Biochemist: The target is an actinomycete monooxygenase, or possibly one domain of it: MAEIPIPSREFRRVLGGFASGVTVITAMVDGVPVGMTCQSFFSLSLDPPLVAFSPSRRSASYPLIRQSGSFCVNILEASQQALCEQFSRTGTDKWKGVSWTTGVTGSPLLEGALASIDCRLDQELETGDHYLTIGRVVELDAVEGREPLLFFNGGYERLCSTAA

The starting binder is an antibody Fv: VH: QVQLVQSGAEVKKPGSSVKVSCKASGYTFTEDFIHWVRQAPGQGLEWMGIINPFNGNTYYNQRFKGRVTITADESTSTAYMELSSLRSEDTAVYYCARNSVDRGATDYWGQGTLVTVSS VL: DIVMTQTPLSLSVTPGQPASISCRSSQSLPGSLAIKRLHWYLQKPGQSPQLLIYKASNRASGVPDRFSGSGSGTDFTLKISRVEAEDVGVYYCMQFLPDQTTFGQGTKLEIK

Backbone model:
């Protein structure tokens, strides 16, 4: 019996209803910073402290992040849409005008981010057309008062004011 | 117990090179960074550089760039620091030290290696 | 380049009296990273440095509670509530950055 395929457009439409933050995954390879925008990030475990993200198998940046053996998850702040778009492009200088400090793994911690989660690469699984990459958290920090950049239905959003 | 055991004292001539070893035990060698730090007689601590033994990535104090090379051999759990083009002002005690990534601190130091550059 | 400035560079203290050592970084780190990257070491005569205080205020194992650390931003302080003879040595602050680790000049503590 042939199965009815799920059209990619319908898959994305339905899943776009799951609002998320946006991250930039950063690493250092042979003294050169690398990075990629990633929406598919989630918390995995408290003990041991694990997080996960799901890069495409077609990503040009992810093999470099794998090579480093460590990475930082930078949770983007509400005003960082331009930074998000900059790290999502291919064939450009993604690091033009970008400021960072060095995390304990050697991975860049992006200036202005809501939070940084510095990780060792723990495990990688092949899952269809993506990887599932698991990081063991070794340092994390968040800046009080910053709000997240959100992604919903293919567009960028911000938190609504909670004014009474 | 975490231990860092360094190679013995060396006497060198100006213009030569020295390579100091640091054998680590009591932890997983590739999980933590190794610093190299020196101390000239009567002087303070001077950071030379660091290596991540997992991937071989290094950072150097720019004061030493071009003269210092830091390497690691995972199979022997040993880090190395090589300083070339030696001068009399390179006479110092050279330390290795472990930076524990999980603790977030440099917590164990080797015993030090005296390198004397005779002029 | 980052500079860590310690004051004073030398202390002569009567046993039982307090001591205080300041460390100032030339560069501010964002968020709470400055606290997480600031450590204190004691080098006793003829010995390797040993970790005393890590992440600005946490005593390393075996360090007596007369030692305490505090500070934030660019300014950090090590205090000894009552100096004892075994406290003699040189105290260093260190800011850990994997690409630019920096020590202070050291503060020599002597018994008067």
């Amino acid at each position: 019996m042939a199965e009815i395929p799920i059209p990619s457009r319908e898959f994305r439409r339905v899943l776009g209803g799951f609002a998320s933050g946006v991250t930039v995954i950063t690493a250092m390879v042979d003294g050169v910073p690398v990075g990629m925008t990633c929406q598919s990030f989630f918390s995995l475990s408290l003990d041991p402290p694990l997080v996960a993200f799901s890069p495409s198998r077609r990503s040009a940046s992810y093999p470099l992040i794998r090579q480093s053996g460590s990475f930082c998850v930078n949770i983007l702040e509400a005003s960082q849409q331009a930074l998000c778009e900059q790290f999502s492009r291919t064939g450009t200088d993604k690091w033009k005008g970008v400021s960072w400090t060095t995390g304990v793994t050697g991975s860049p911690l992006l200036e202005g981010a809501l939070a940084s989660i510095d990780c060792r690469l723990d495990q990688e699984l092949e899952t269809g057309d993506h990887y599932l990459t698991i990081g063991r958290v070794v340092e994390l920090d968040a800046v009080e008062g910053r709000e997240p950049l959100l992604f919903f239905n293919g567009g960028y959003e911000r938190l609504c004011s909670t004014a009474a | 117990q975490v231990q860092l055991v360094q190679s013995g004292a060396e006497v060198k001539k100006p213009g030569s090179s020295v390579k100091v070893s640091c054998k680590a035990s009591g932890y997983t060698f590739t999980e933590d960074f190794i610093h190299w730090v020196r101390q000239a007689p009567g002087q303070g601590l001077e950071w030379m550089g660091i290596i991540n033994p997992f991937n071989g990535n290094t950072y150097y104090n720019q004061r030493f760039k071009g003269r210092v090379t830091i390497t690691a051999d995972e199979s022997t759990s040993t880090a190395y620091m090589e300083l070339s083009s030696l001068r009399s002002e390179d006479t110092a005690v050279y330390y290795c030290a472990r930076n524990s990534v999980d603790r977030g601190a440099t917590d164990y130091w080797g015993q030090g290696t005296l390198v004397t550059v005779s002029s | 380049d980052i500079v860590m400035t310690q004051t004073p560079l030398s202390l002569s203290v009567t046993p039982g009296q307090p001591a205080s050592i300041s460390c100032r970084s030339s560069q501010s780190l964002p968020g709470s990273l400055a606290i997480k990257r600031l450590h204190w070491y004691l080098q006793k005569p003829g010995q390797s440095p040993q970790l005393l205080i890590y992440k600005a205020s946490n005593r390393a194992s075996g360090v007596p509670d007369r030692f305490s650390g505090s500070g934030s931003g660019t300014d950090f302080t090590l205090k000894i509530s009552r100096v004892e003879a075994e406290d003699v040595g040189v105290y260093y602050c260190m800011q850990f950055l994997p690409d630019q680790t920096t020590f202070g000049q050291g503060t020599k503590l002597e018994i008067k």

Where is the site?

Structural biologist: It is mostly strand and loop, around target residues 28–31, 67–69, 100–109, 120 and 138–143. Numbering is sequential along each chain, and residues without a VH or VL label belong to the target. All structures and outcomes here come from computation, not experiment.

Biochemist: Do VH E31R in CDR-H1 and VH R103E in CDR-H3 cost us anything in predicted binding?

Structural biologist: No, they bring a large predicted gain, and this design becomes the parent sequence. The starting Fv has no reliable placement on the target. Now VH R31 lies against R120 and hydrogen-bonds to it through its own backbone, despite their like charges. VH E103 makes no lasting contact, and neither mutation can be credited alone.

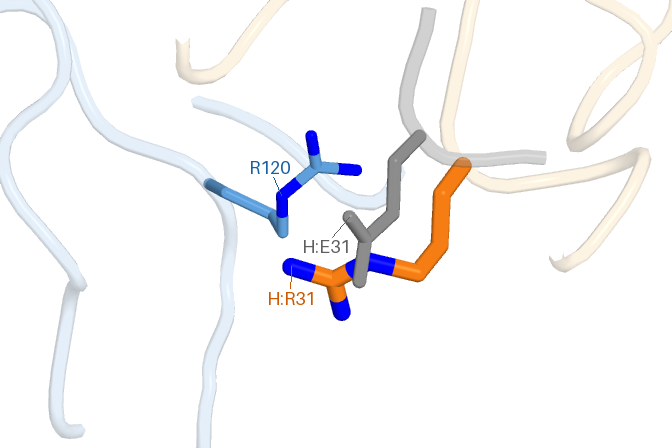
VH E31R beside R120, with the old side chain gray, the new one orange and the target blue. In every panel, a dashed line is a polar contact in that particular model; the text counts only contacts that most of the models share.

Biochemist: Are VH F33W in CDR-H1 and VL F96D in CDR-L3 a gain-of-affinity pair?

Structural biologist: No, predicted affinity falls sharply. VH W33 keeps the phenylalanine's contact with T105, reaches G106 and hydrogen-bonds to the V104 backbone. However, VL D96 gives up the ring's packing against V104. Aspartate is a poor partner for valine, which may outweigh anything tryptophan adds.

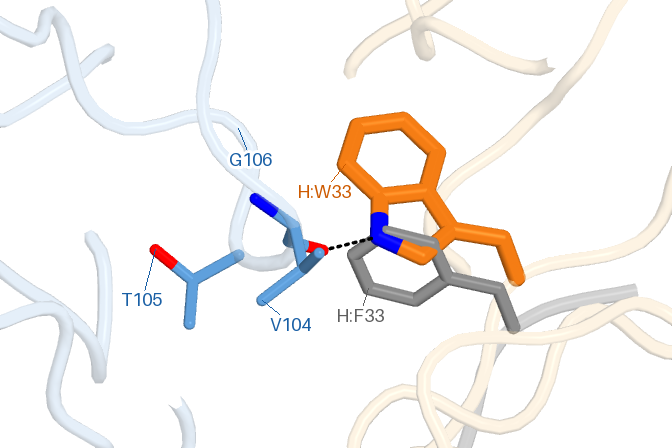
VH F33W with V104, T105 and G106.

Biochemist: True or false: relative to the parent sequence, VH D32T in CDR-H1 with VL S32G in CDR-L1 would favor binding.

Structural biologist: False; the pair is predicted to disfavor it strongly. Threonine loses the salt bridge to R120, and glycine keeps only the backbone hydrogen bond to D141. VH D102 trades R120 for R136, while VH R31 pairs with D122. This suggests that the original side chains help hold the loops in register.

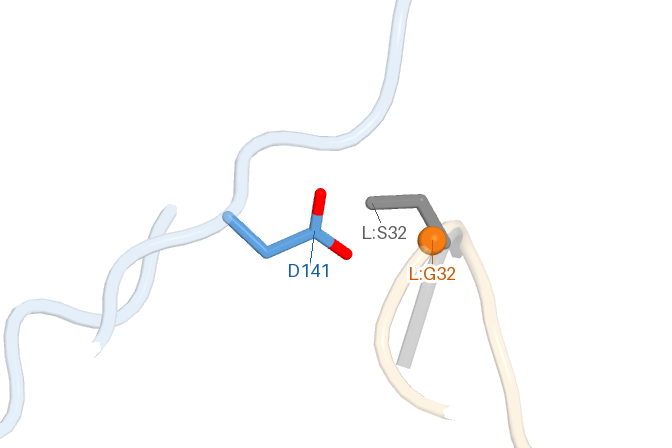
VL S32G next to D141.

Biochemist: True or false: VH T58I in CDR-H2 with VH S100N in CDR-H3 would cost some binding.

Structural biologist: False; predicted binding improves, and both mutations enter the parent sequence. Neither position touches the target consistently before or after, and VH V101 loses its contact with V138. The contacts do not explain this gain.

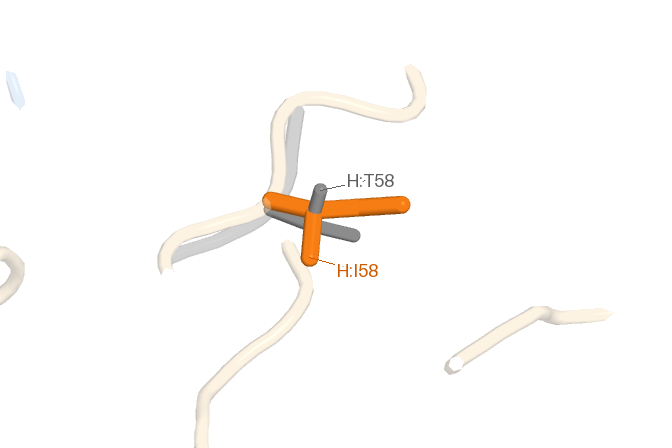
VH T58I, with no target residue near enough to draw.

Biochemist: Can you tell me whether VH N55H in CDR-H2 with VL L33Y in CDR-L1 improves or worsens binding?

Structural biologist: It worsens predicted binding considerably. Histidine preserves the hydrogen bond to the S68 backbone and adds packing there, while tyrosine keeps L109 and extends to E139 and D141. The added contacts bring no net benefit, perhaps because the larger rings fit poorly against these polar residues.

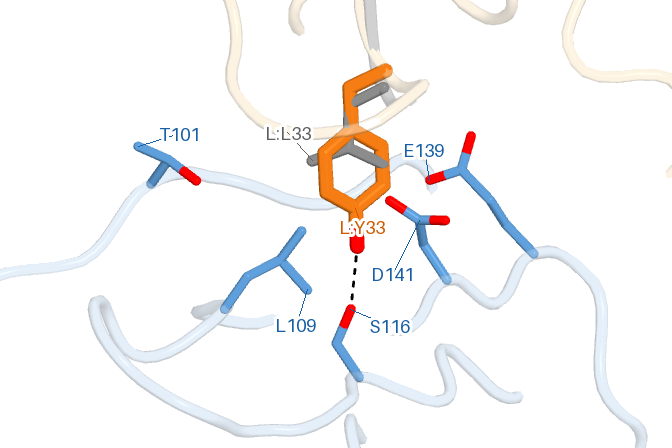
VL L33Y near L109, E139 and D141.

Biochemist: Do VH F54G in CDR-H2 and VH D102A in CDR-H3 cost us any binding?

Structural biologist: Yes, modelled binding weakens. Glycine removes the ring that covers S68 and G69. Alanine only grazes R120 and V138, whereas aspartate forms a salt bridge with R120, and VH V101 slips off that arginine too. Either truncation could be responsible.

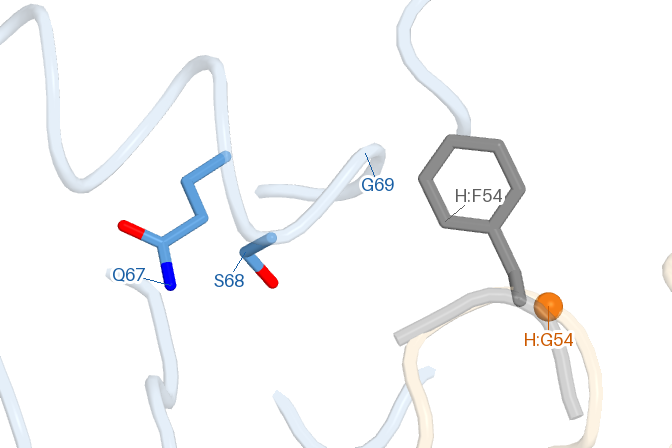
VH F54G alongside Q67, S68 and G69.

Biochemist: Is VL G31N in CDR-L1 with VL P98I in CDR-L3 a gain in affinity?

Structural biologist: No, computed affinity is much lower. VL N31 loses the glycine's faint contact with D141, and neighboring VL S32 loses its backbone hydrogen bond there. Isoleucine retains T102 and G106 but misses G103 and V104. Proline's compact ring probably matches this glycine-containing stretch better.

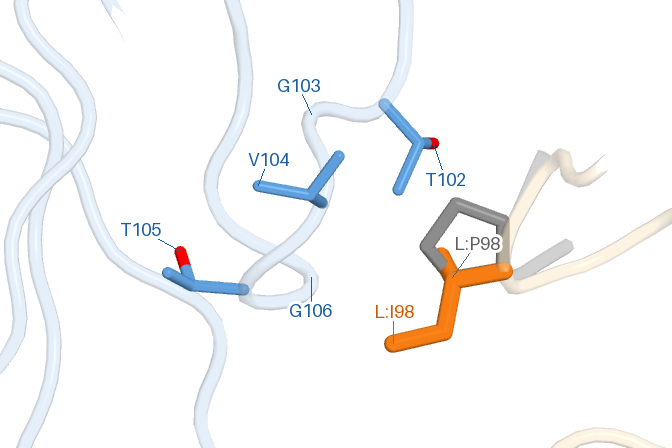
VL P98I against the stretch from T102 to G106.

Biochemist: True or false: VH D32Y with VH Y59P in CDR-H2 would favor binding over the parent sequence.

Structural biologist: False; predicted binding is far poorer, and the Fv cannot be placed reliably. In the parent sequence, VH D32 pairs with R120 and VH Y59 brushes M28, T102 and G106. Tyrosine removes the negative charge, and proline may distort the backbone.

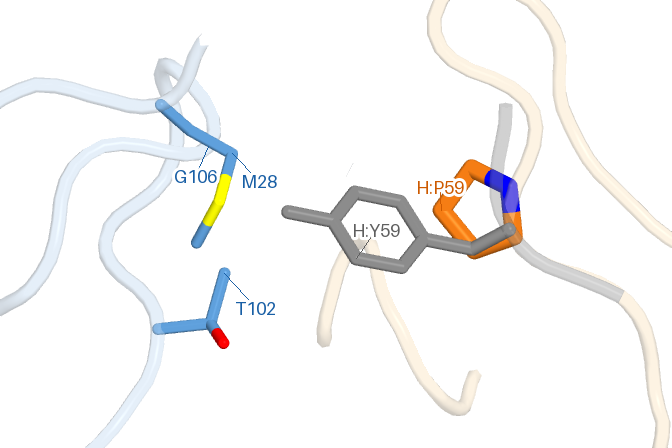
VH Y59P with M28, T102 and G106.

Biochemist: True or false: VH N55E with VL P98S would cost the Fv some binding.

Structural biologist: True, the predicted loss is large, again without a trustworthy binding geometry. Glutamate's side chain cannot donate a hydrogen bond, as asparagine may do to the S68 backbone. Serine offers less surface than proline to T102, G103, V104 and G106. Both explanations are inferred from the parent's contacts.

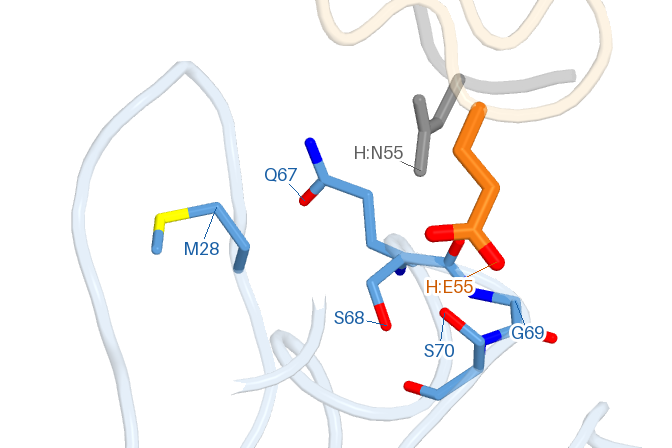
VH N55E, overlaid on the parent's pose, near Q67, S68 and G69.

Biochemist: Does VH V101Y in CDR-H3 with VL G31N improve or worsen binding?

Structural biologist: It is predicted to worsen it greatly. Tyrosine keeps valine's contact with R120 and adds T105 and a hydrogen bond to S70, but VH F33 loses T105, possibly through crowding. VL N31 again has no stable contact, VL S32 loses its backbone bond to D141, and VL L33 shifts from L109 to E139.

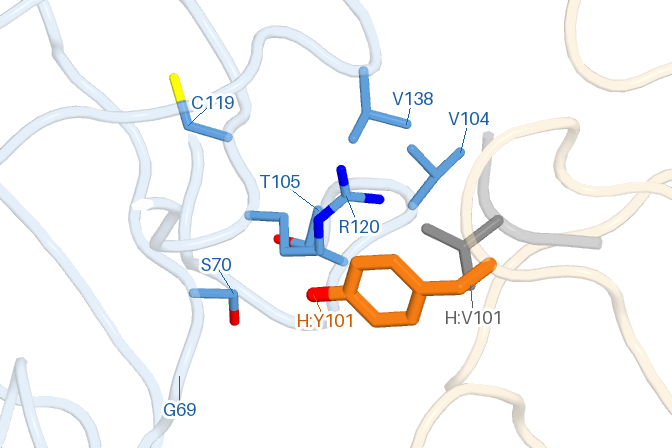
VH V101Y among S70, T105 and R120.

Biochemist: Do VH R31W and VL L33Y cost us anything?

Structural biologist: Yes, expected binding drops. Tryptophan keeps the backbone bond and packing at R120 without the like charge, and tyrosine again spans L109, E139 and D141. Meanwhile, VL R37 loses its bond to the T102 backbone and its contact with V104, which may account for the drop.

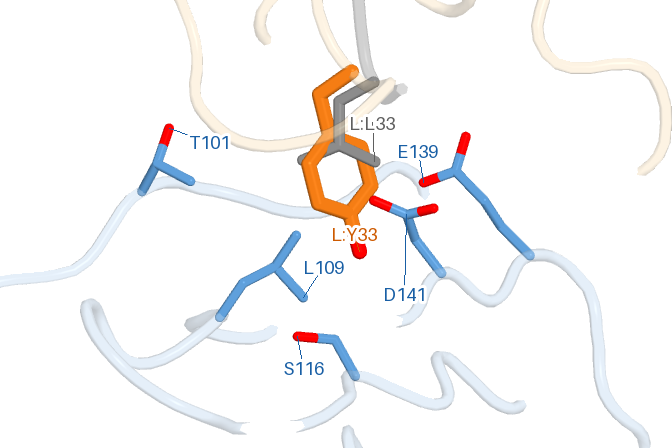
VL L33Y with T101, L109, S116, E139 and D141.

Biochemist: Does VH N55H with VL R37F in CDR-L1 give a gain in affinity?

Structural biologist: No, modelled affinity is far lower, and the Fv's position on the target becomes uncertain. In the parent sequence, VL R37 forms a salt bridge with E139, bonds to the T102 backbone and rests against G103 and V104. Phenylalanine's side chain can supply neither polar link, a likely cost. Histidine replaces the asparagine bonded to the S68 backbone and may also contribute.

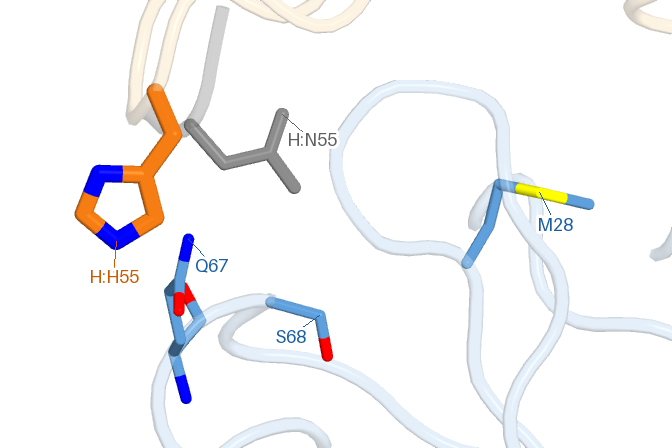
VH N55H, overlaid on the parent's pose, near M28, Q67 and S68.

Biochemist: True or false: the reversions VH R31E and VH I58T would favor binding.

Structural biologist: False; predicted binding falls steeply. Glutamate looks the natural partner for R120, yet it only retains the backbone bond and packing, with no salt bridge. VH position 58 has no persistent contact either way, so the contacts leave this result unexplained.

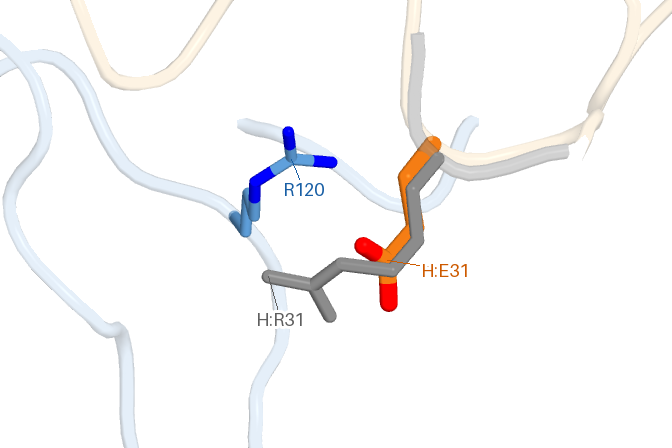
VH R31E beside R120.

Biochemist: True or false: VL K36V and VL R37H, both in CDR-L1, would cost some binding.

Structural biologist: True, predicted binding weakens. Valine loses lysine's salt bridge to D141, its bond to the L140 backbone and its packing against E139. Histidine still touches V104, but has a hydrogen bond in place of arginine's salt bridge to E139 and releases T102. VL S32 also loses its hydrogen bonds to D141. This acidic patch seems to prefer long, positive side chains.

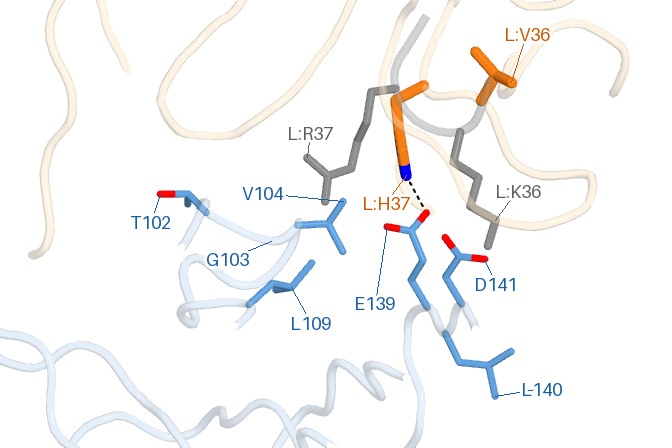
VL K36V and VL R37H with T102, V104, E139, L140 and D141.

Biochemist: Can you tell me whether VH A105I in CDR-H3 with VL D99S in CDR-L3 improves or worsens binding?

Structural biologist: It improves predicted binding, and both mutations are kept. Serine preserves aspartate's hydrogen bond and packing with T102 and adds a bond from its own backbone. VH N57 and VH Y59 settle against M28, and VH N57 bonds to the G31 backbone, although VL L33 leaves L109 and VL K36 leaves E139. The smaller, neutral serine may allow a closer fit. VH position 105 has no regular contact before or after, but could contribute indirectly.

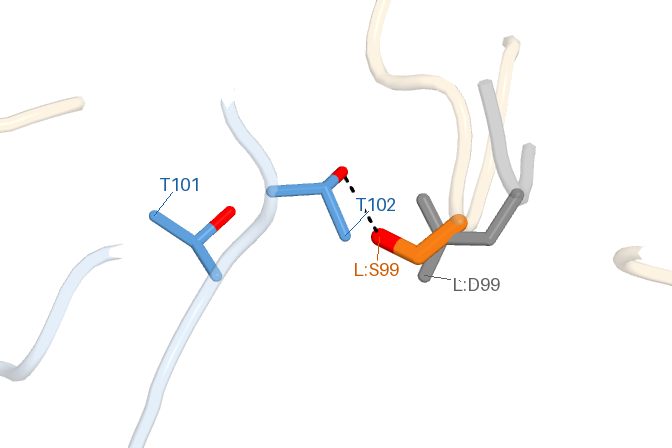
VL D99S beside T101 and T102.

Biochemist: Which design is best overall?

Structural biologist: That one, with far better predicted binding than the start and a confidently modelled interface. It carries VH E31R, VH T58I, VH S100N, VH R103E, VH A105I and VL D99S: VH: QVQLVQSGAEVKKPGSSVKVSCKASGYTFTRDFIHWVRQAPGQGLEWMGIINPFNGNIYYNQRFKGRVTITADESTSTAYMELSSLRSEDTAVYYCARNNVDEGITDYWGQGTLVTVSS VL: DIVMTQTPLSLSVTPGQPASISCRSSQSLPGSLAIKRLHWYLQKPGQSPQLLIYKASNRASGVPDRFSGSGSGTDFTLKISRVEAEDVGVYYCMQFLPSQTTFGQGTKLEIK

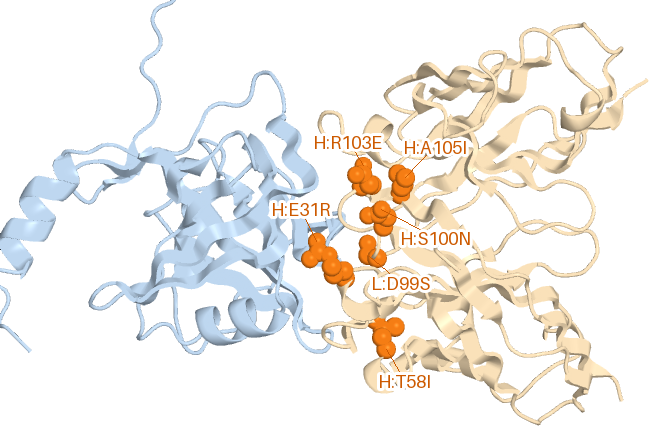
The whole final complex, with the target pale blue, the binder pale orange and side chains that differ from the start as orange spheres.

Biochemist: What does this target want from a binder?

Structural biologist: The predictions favor complementary charges at two patches: acidic VH D32 and VH D102 at R120, and basic VL K36 and VL R37 at D141 and E139. VH R31 is the exception, retained beside R120 despite its charge.

Along T102 to G106, they favor the rings of VH F33, VH Y59, VL F96 and VL P98, with VH F54 covering S68. Small polar side chains supply hydrogen bonds: VH N55 and VH N57 to the target backbone, VL S32 to D141, and VL S99 to T102.

They disfavor removing those salt bridges or rings, and adding bulk at VH N55, VH V101, VL G31 or VL L33, even when new contacts appear. Because the mutations come in pairs, each single-position preference remains an inference.